Sequence variants of a minibinder against SCP2 sterol binding domain containing 1

The target is SCP2 sterol binding domain containing 1, from Boreoeutheria, with the sequence: MWKRTDHQPKIKAEDGPQVGQFKKLGSAQKPAMPHPLELPESQSFLVFEDISHHIKEAGAQMVKKVNAIFQLDITKDGKTILQRTIDLKNGSGDMYPGSARLPADTVFTIPEPVFMELVLGKINPQKAFLAGKFKVSGKVLLGQKLEKVFKDWAKC

The site is largely helical and mixes hydrophobic and charged side chains. The starting minibinder has 68 residues: MSERDRRYYRDIMMRVYEAGGRERAEFLVDYMKRKFGLSDEEAEELRRAFEENAEAARRVMERILERQ

Predicted starting complex, target first:
């Protein structure tokens, strides 16, 4: 229902073949067209699309296990550059851009470099949290459930 | 892995690759290595394909995904 009528952010992928700056010279130039796809957010986009796909495949089971709403704020230079909500409390689960539409149980505030390292398994999430590398607010213990979900999903 | 899942991952990964830049290519190699359990040799092959051209990159990605 909400998915059919909402204006979701769209990536203009249909124009993709002509935007890959290598077309002009094959040299390392700045993108000629400042399209959102050329930003570090495209790496985070892959991660969140992977998560969204997993929820579509196994969301009902995840809802039964997790029963929580999480908001993830990815930051750069102190500013939130990407915001996603993972709803594993209602229906068969969902992930959508923006802040939680229902009160989130836990909010993660994660600098982008830390988020990338967590995704790649290069740093231990518990050690990173205890070292203050990212913030967790709300029901902190529910973060363990989300971590387990991401760990299982990454091993796919 | 289902054929639908393979197409889904291939399309997303190629989109990230085609956005360009060394950082994206290196992230994608590391991400695929972790997600699909690539050996060091397979990861290096993928890295070299990314440095060569998009067709080489697609071919190596598809071969990796076929095994999953």
């Amino acid at each position: 229902m909400w998915k059919r009528t909402d204006h979701q952010p769209k990536i203009k992928a249909e124009d993709g073949p002509q935007v890959g700056q290598f077309k002009k010279l094959g040299s390392a130039q700045k993108p000629a067209m400042p399209h959102p796809l050329e930003l570090p957010e495209s790496q985070s986009f892959l991660v969140f699309e992977d998560i969204s796909h997993h929820i579509k495949e196994a969301g009902a089971q995840m809802v039964k296990k997790v029963n929580a709403i999480f908001q993830l704020d990815i930051t750069k230079d102190g500013k939130t550059i990407l915001q996603r909500t993972i709803d594993l409390k209602n229906g068969s689960g969902d992930m959508y851009p923006g802040s939680a539409r229902l009160p989130a149980d836990t909010v993660f505030t994660i600098p982008e470099p830390v988020f990338m390292e967590l995704v790649l398994g290069k740093i231990n999430p518990q050690k990173a949290f205890l070292a203050g590398k990212f913030k967790v607010s709300g029901k902190v213990l529910l973060g363990q459930k989300l971590e387990k979900v991401f760990k299982d999903w990454a091993k796919c | 892995m289902s054929e639908r899942d393979r197409r889904y991952y291939r399309d997303i990964m190629m989109r990230v690759y085609e956005a360009g830049g060394r950082e994206r290519a290196e992230f994608l190699v590391d991400y695929m290595k972790r997600k699909f359990g690539l050996s060091d040799e397979e990861a290096e092959e993928l890295r070299r394909a990314f440095e060569e051209n998009a067709e080489a990159a697609r071919r190596v990605m598809e071969r990796i995904l076929e095994r999953q």

Binder helix 1 lies along target Leu46, Glu49, Asp50 and His53, while helix 2 reaches target Gln43, Met116, Val119 and Leu120. All structures, and the effect of every mutation, are inferred from computation rather than measured.

For D30T with K35Y, the predicted binding outlook is negative. Binder Asp30 and Lys35, in helix 2, form salt bridges with target Lys122 and Asp50, respectively. Neutral replacements cannot keep these, but the mutant has no reliable placement, and neither mutation can be singled out.

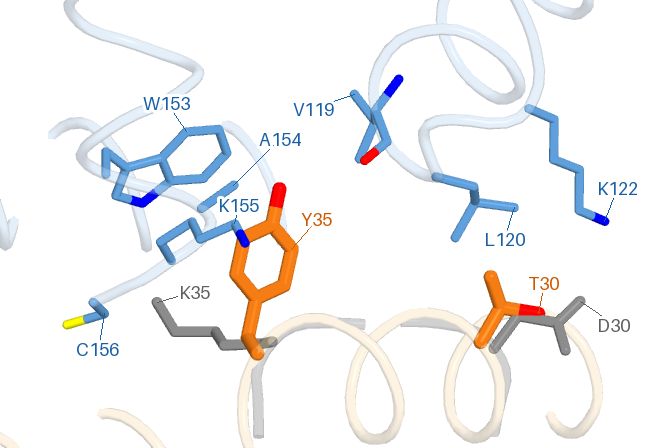
K35Y and D30T on the earlier pose near target Leu120, Lys122 and Trp153, with old side chains gray, new ones orange and target residues blue. The close-ups each come from a single predicted structure, whose polar contacts are dashed; a bond that most other predictions lack is treated as absent in the text.

What E23D produces is weaker predicted binding. Binder Glu23, in helix 2, only grazes target Gln43, so its contacts do not explain why a shorter acid leaves the complex poorly defined.

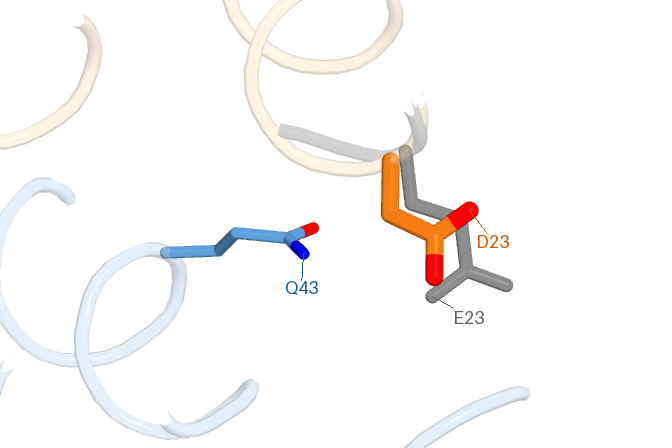
E23D on the earlier pose, beside target Gln43.

With K35M, modelled binding drops sharply. Methionine keeps a long side chain but lacks the amine that pairs with target Asp50 and hydrogen-bonds to the Trp153 backbone. No dependable pose emerges, and the charged tip seems the likely missing piece.

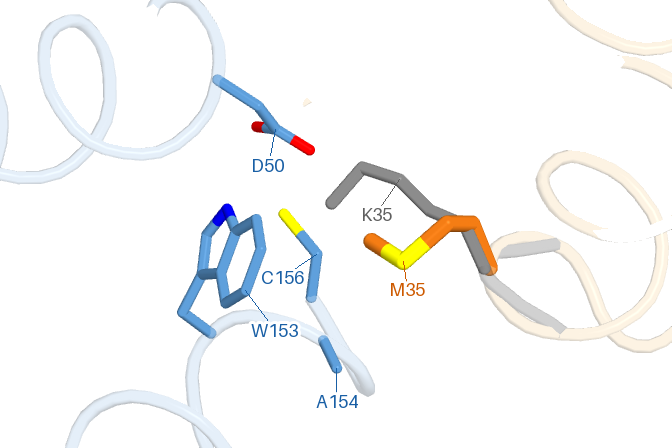
K35M on the earlier pose, near target Asp50 and Trp153.

According to the prediction, Y8F with R24A makes the binder far better at holding the target. In helix 1, Phe8 gives up the tyrosine's hydrogen bonds to target Glu49 and rests against Glu49, Asp50 and His53. In helix 2, Ala24 loses the arginine's hydrogen bonds to target Leu39 and Ser42. The binder shifts, bringing its Phe27 onto target Leu46. Better nonpolar packing may outweigh the lost bonds, though the credit cannot be divided. Both mutations enter the running best.

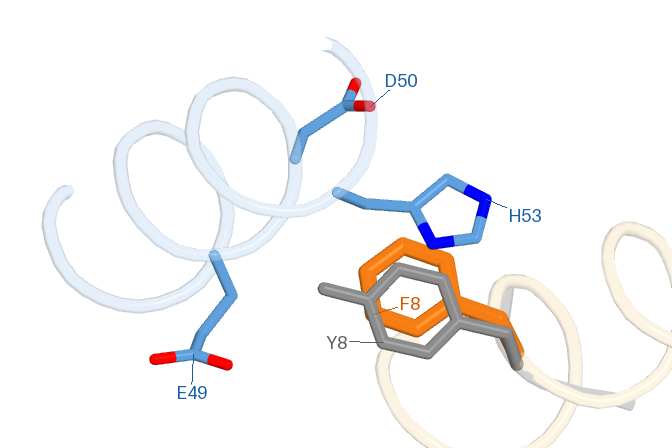
Y8F with target Glu49, Asp50 and His53.

The computed effect of V16F on binding is detrimental. Binder Val16, in helix 1, meets target Ser42, and phenylalanine reaches Glu41, Gln43 and Leu46 as well. However, binder Ile12 leaves target Phe45 and binder Tyr31 leaves target Leu46, suggesting that extra bulk disturbs neighboring packing.

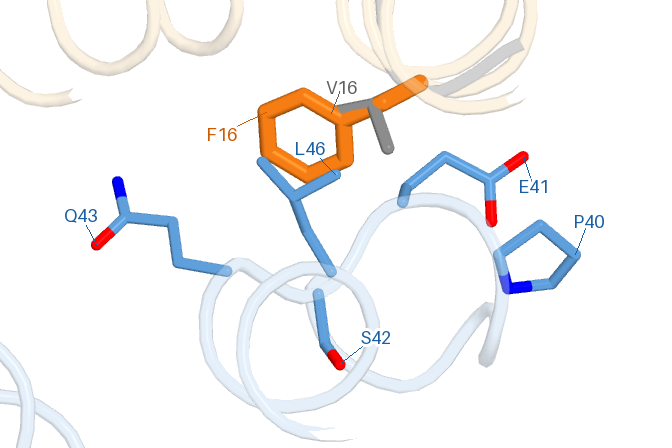
V16F on the new pose, with target Glu41, Ser42, Gln43 and Leu46.

R15L leaves predicted binding about as it is. Binder Arg15, in helix 1, brushes target Pro31 and Phe45, and leucine still only brushes Phe45 despite a shifted pose. The mutation is not kept.

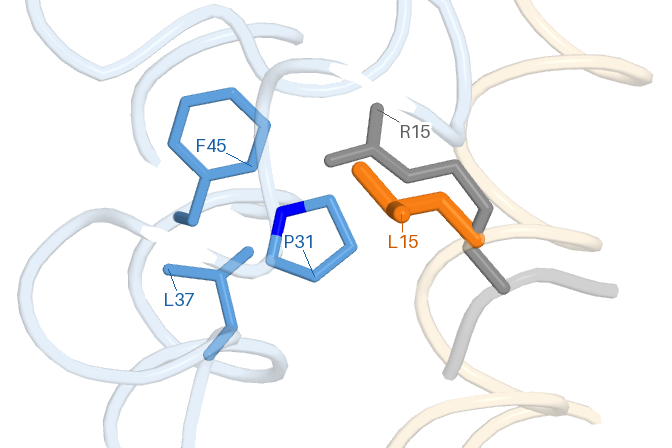
R15L with target Pro31, Leu37 and Phe45.

For E18L, the predicted binding outlook is strongly negative. Binder Glu18, in helix 1, has no persistent target contact, and the leucine mutant cannot be placed reliably. The contacts offer no explanation.

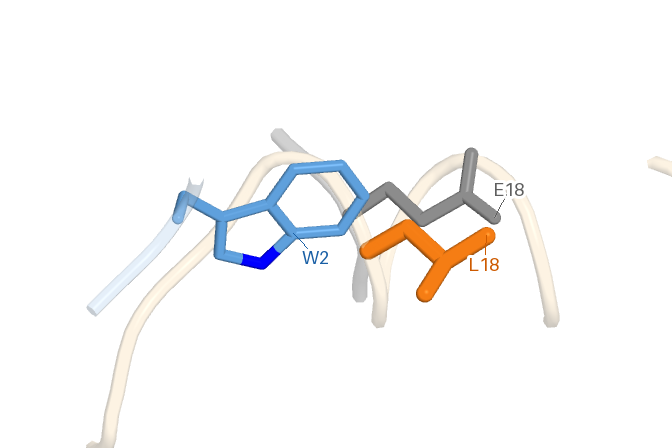
E18L on the earlier pose, with target Trp2.

What D5R with K35E produces is much weaker modelled binding, with an uncertain pose. Binder Asp5, in helix 1, hydrogen-bonds to target His53 and lies near Glu57, where arginine might relieve repulsion. Binder Glu35, however, would face target Asp50 with a like charge, a plausible but unisolated cause.

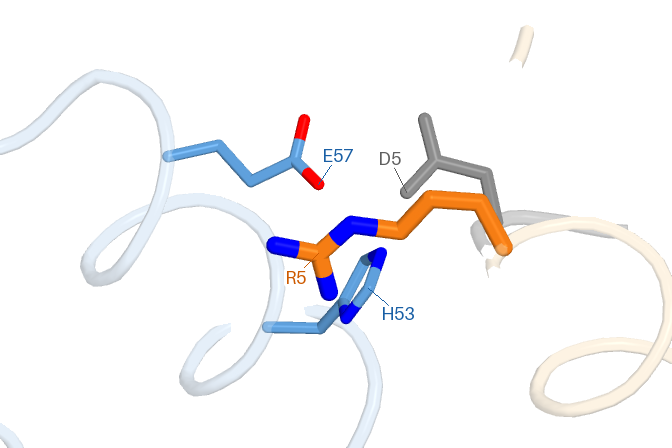
D5R on the earlier pose, near target His53 and Glu57.

With D5G and F8Q, predicted binding falls steeply. Neither new residue keeps a stable target contact, so helix 1 loses both its hydrogen bond to target His53 and its ring packing over Glu49, Asp50 and His53. Glycine may also loosen the helix.

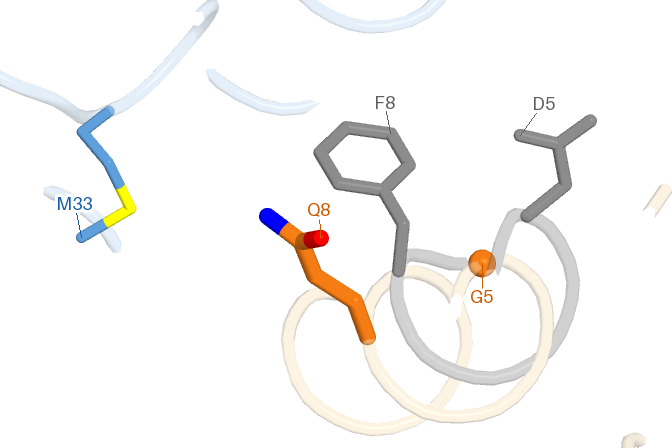
F8Q and D5G on the new pose, with target Met33.

According to the prediction, R4Y with K35Q makes the binder far worse at holding the target, and its placement becomes unclear. Binder Arg4 and Lys35 pair with target Glu57 and Asp50, so the mutations remove two positive charges facing an acidic helix. Either loss could contribute.

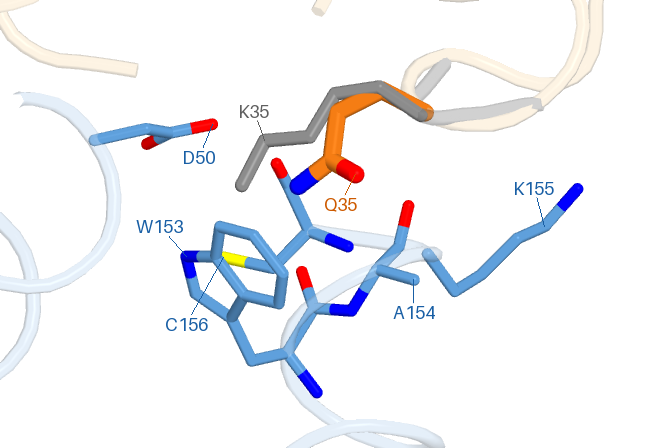
K35Q on the earlier pose, near target Asp50 and Trp153.

The modelled effect of V16I on binding is unfavorable. Isoleucine trades the valine's contact with target Ser42 for one with Leu46. As with phenylalanine, a larger side chain appears to fit this position less well.

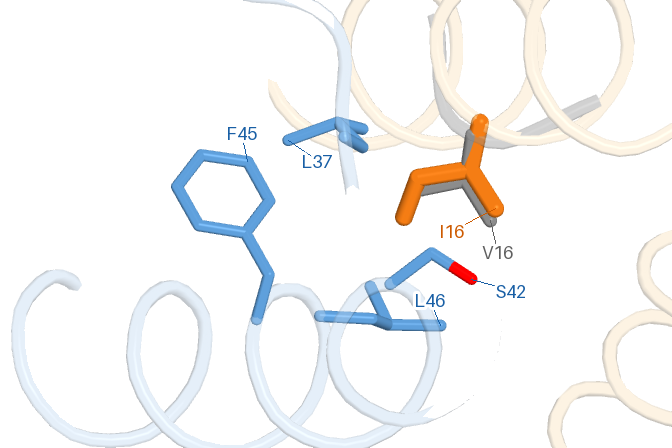
V16I with target Ser42, Phe45 and Leu46.

A19V leaves computed binding essentially unchanged and is not carried forward. Binder Ala19, in helix 1, touches target Leu37, whereas valine finds no steady partner. New contacts from binder Met13 to target Leu46 and binder Phe27 to target Met116 may compensate.

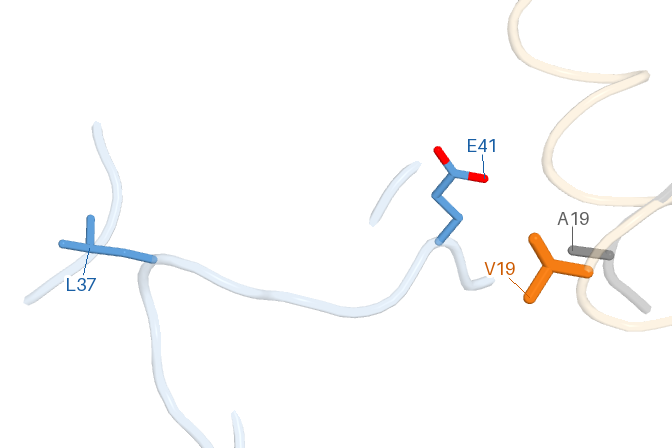
A19V with target Leu37 and Glu41.

For R15V, the expected binding outlook is negative. Valine loses the arginine's light contacts with target Pro31 and Phe45. Since leucine is tolerated, valine's shorter reach or lower helix propensity is a likelier cause than the lost charge.

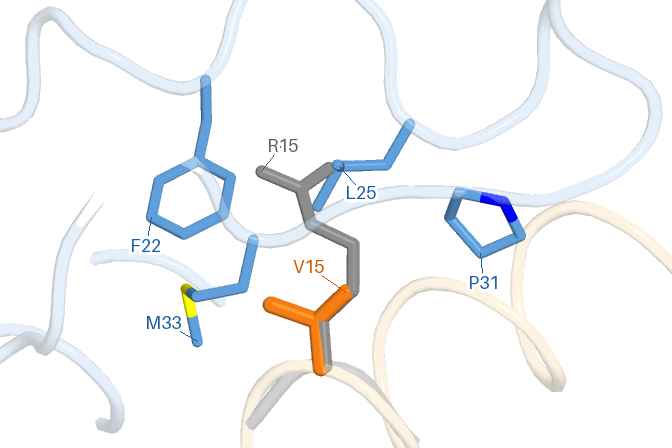
R15V on the new pose, with target Phe22, Leu25, Pro31 and Met33.

What F27I with D30P produces is much weaker predicted binding. Binder Phe27 spans target Gln43, Leu46 and Leu120, but isoleucine retains only Gln43. Binder Pro30 loses the salt bridge to target Lys122, scarcely reaches Leu120 and may distort helix 2. The pose shifts, and helix 1 also sheds contacts.

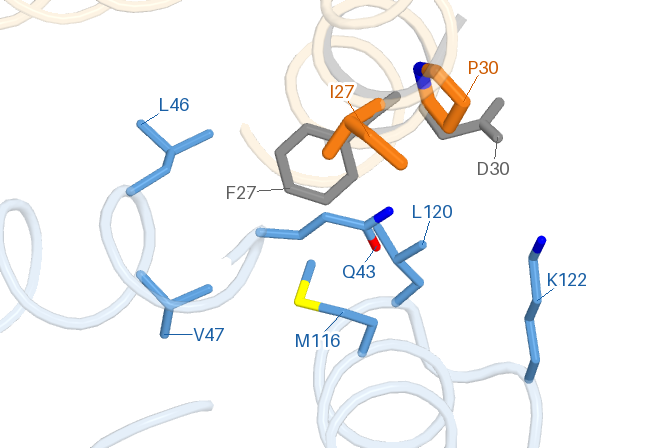
F27I and D30P with target Gln43, Leu46, Leu120 and Lys122.

With F27E and L65I, modelled binding drops sharply and no trustworthy pose remains. Binder Glu27 would put a charge where the ring covers target Leu46 and Leu120. That seems the likelier cause, since binder Leu65, in helix 4, has no lasting target contact, but the two are not separated.

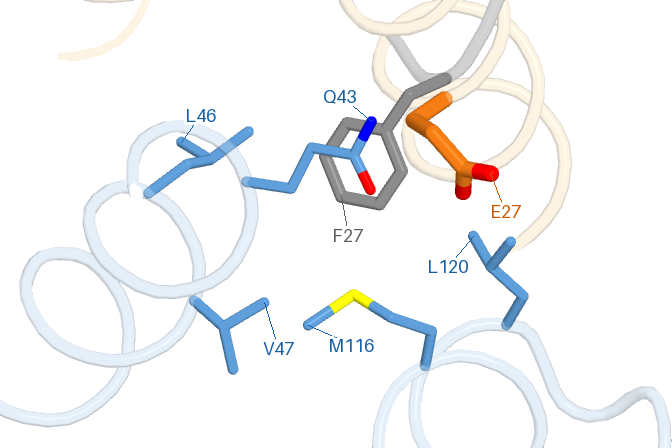
F27E on the earlier pose, near target Gln43, Leu46 and Leu120.

According to the prediction, F8Q alone makes the binder far worse at holding the target. Glutamine only skims target Glu49, where the ring covers Glu49, Asp50 and His53. This mutation thus suffices for a large loss without D5G, probably because a flexible amide cannot replace a broad, flat surface.

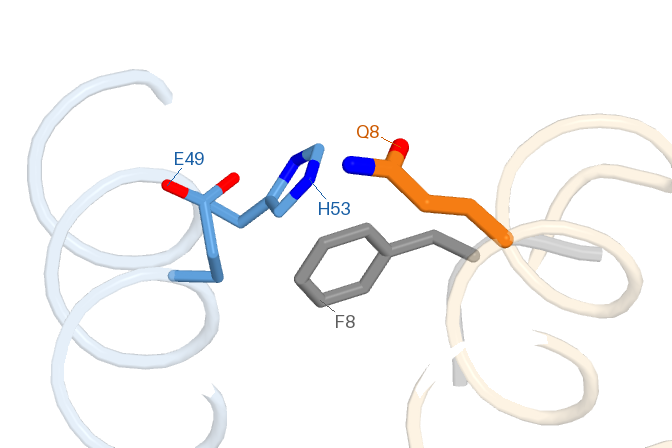
F8Q on the new pose, with target Glu49 and His53.

The computed effect of I12T with F27H on binding is strongly detrimental, and the pose is unresolved. Binder Ile12, in helix 1, lies against target Phe45, Leu46 and Glu49, and binder Phe27 shares that leucine. Both replacements are smaller and more polar, which presumably suits this hydrophobic patch poorly.

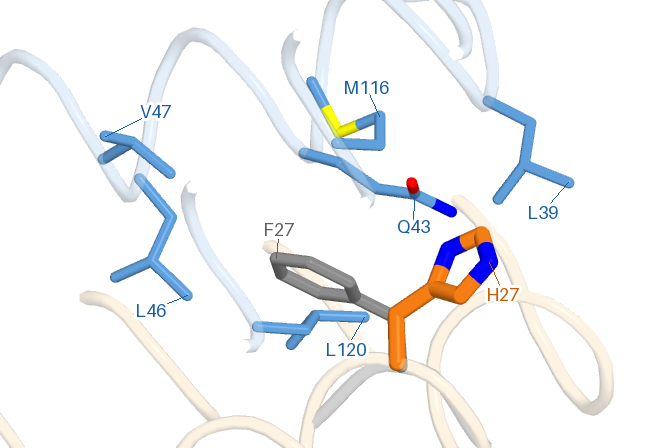
F27H on the earlier pose, near target Gln43, Leu46 and Leu120.

What M13F with D30E does to predicted binding is strengthen it. In helix 1, Phe13 packs against target Leu46, which methionine hardly reaches. Binder Glu30 stays on target Leu120 but loses the Lys122 salt bridge, and binder Phe27 regains target Met116. Fuller hydrophobic coverage may explain the gain, although neither mutation is tested alone. Both join the running best.

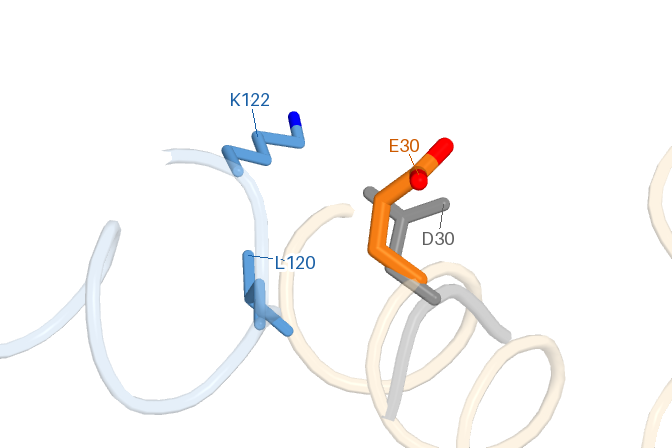
D30E with target Leu120 and Lys122.

With A24R, modelled binding rises, and the mutation is kept. Alanine makes only glancing contact with target Leu39, Ser42 and Gln43, whereas the restored arginine hydrogen-bonds to the Glu41 backbone. The pose shifts, and binder Arg15 bonds to the target Pro40 backbone, while binder Ile12 and Phe27 give up some packing. Anchoring to this target loop may account for the improvement. The result also hints that Y8F drives the earlier paired gain, though the surrounding sequence differs.

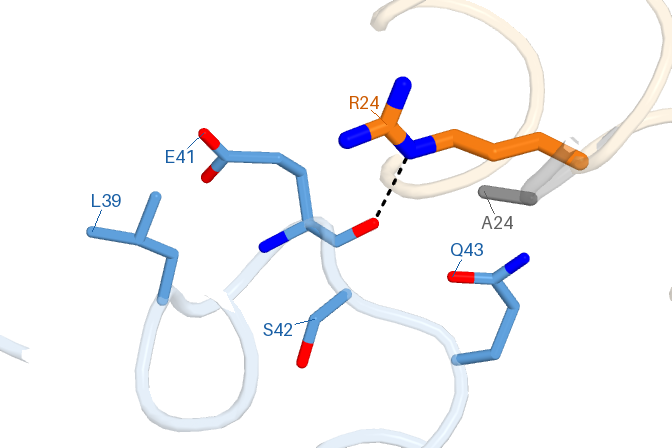
A24R with target Leu39, Glu41, Ser42 and Gln43.

This mutant is the overall best, with a confidently predicted interface that ranks far above the start. It carries Y8F, M13F and D30E: MSERDRRFYRDIFMRVYEAGGRERAEFLVEYMKRKFGLSDEEAEELRRAFEENAEAARRVMERILERQ

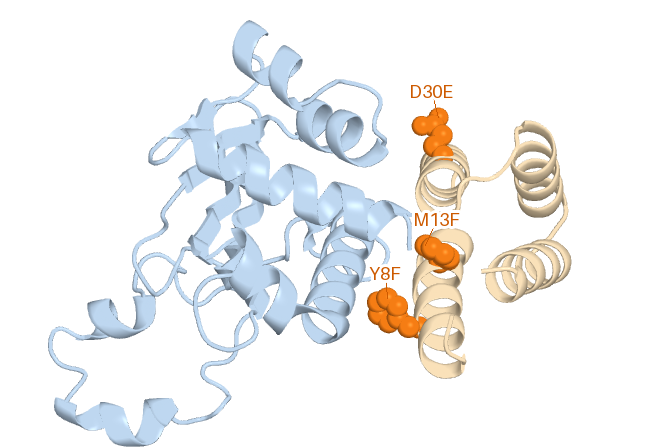
The final complex, with the target pale blue, the binder pale orange and side chains that differ from the start as orange spheres.

The predictions favor a binder with an aromatic and hydrophobic center. Binder Phe8 covers target Glu49, Asp50 and His53; binder Ile12, Phe13 and a compact Val16 gather around target Leu46; and binder Phe27 covers target Gln43, Met116, Val119 and Leu120. Binder Tyr9 and Tyr31 hydrogen-bond to target Asp50, although neither is varied.

Around this center, the predictions favor a positive Lys35 on the binder facing target Asp50, and binder Arg24 reaching the target Glu41 backbone. Glutamate is accommodated at binder position 30 without the salt bridge to target Lys122. On the binder, they disfavor uncharged or acidic residues at 35, glutamine at 8, larger side chains at 16 and valine at 15, as well as mutants that replace Phe27, all of which carry a second mutation. They also favor retaining binder Glu18 and Glu23, for reasons the contacts do not reveal.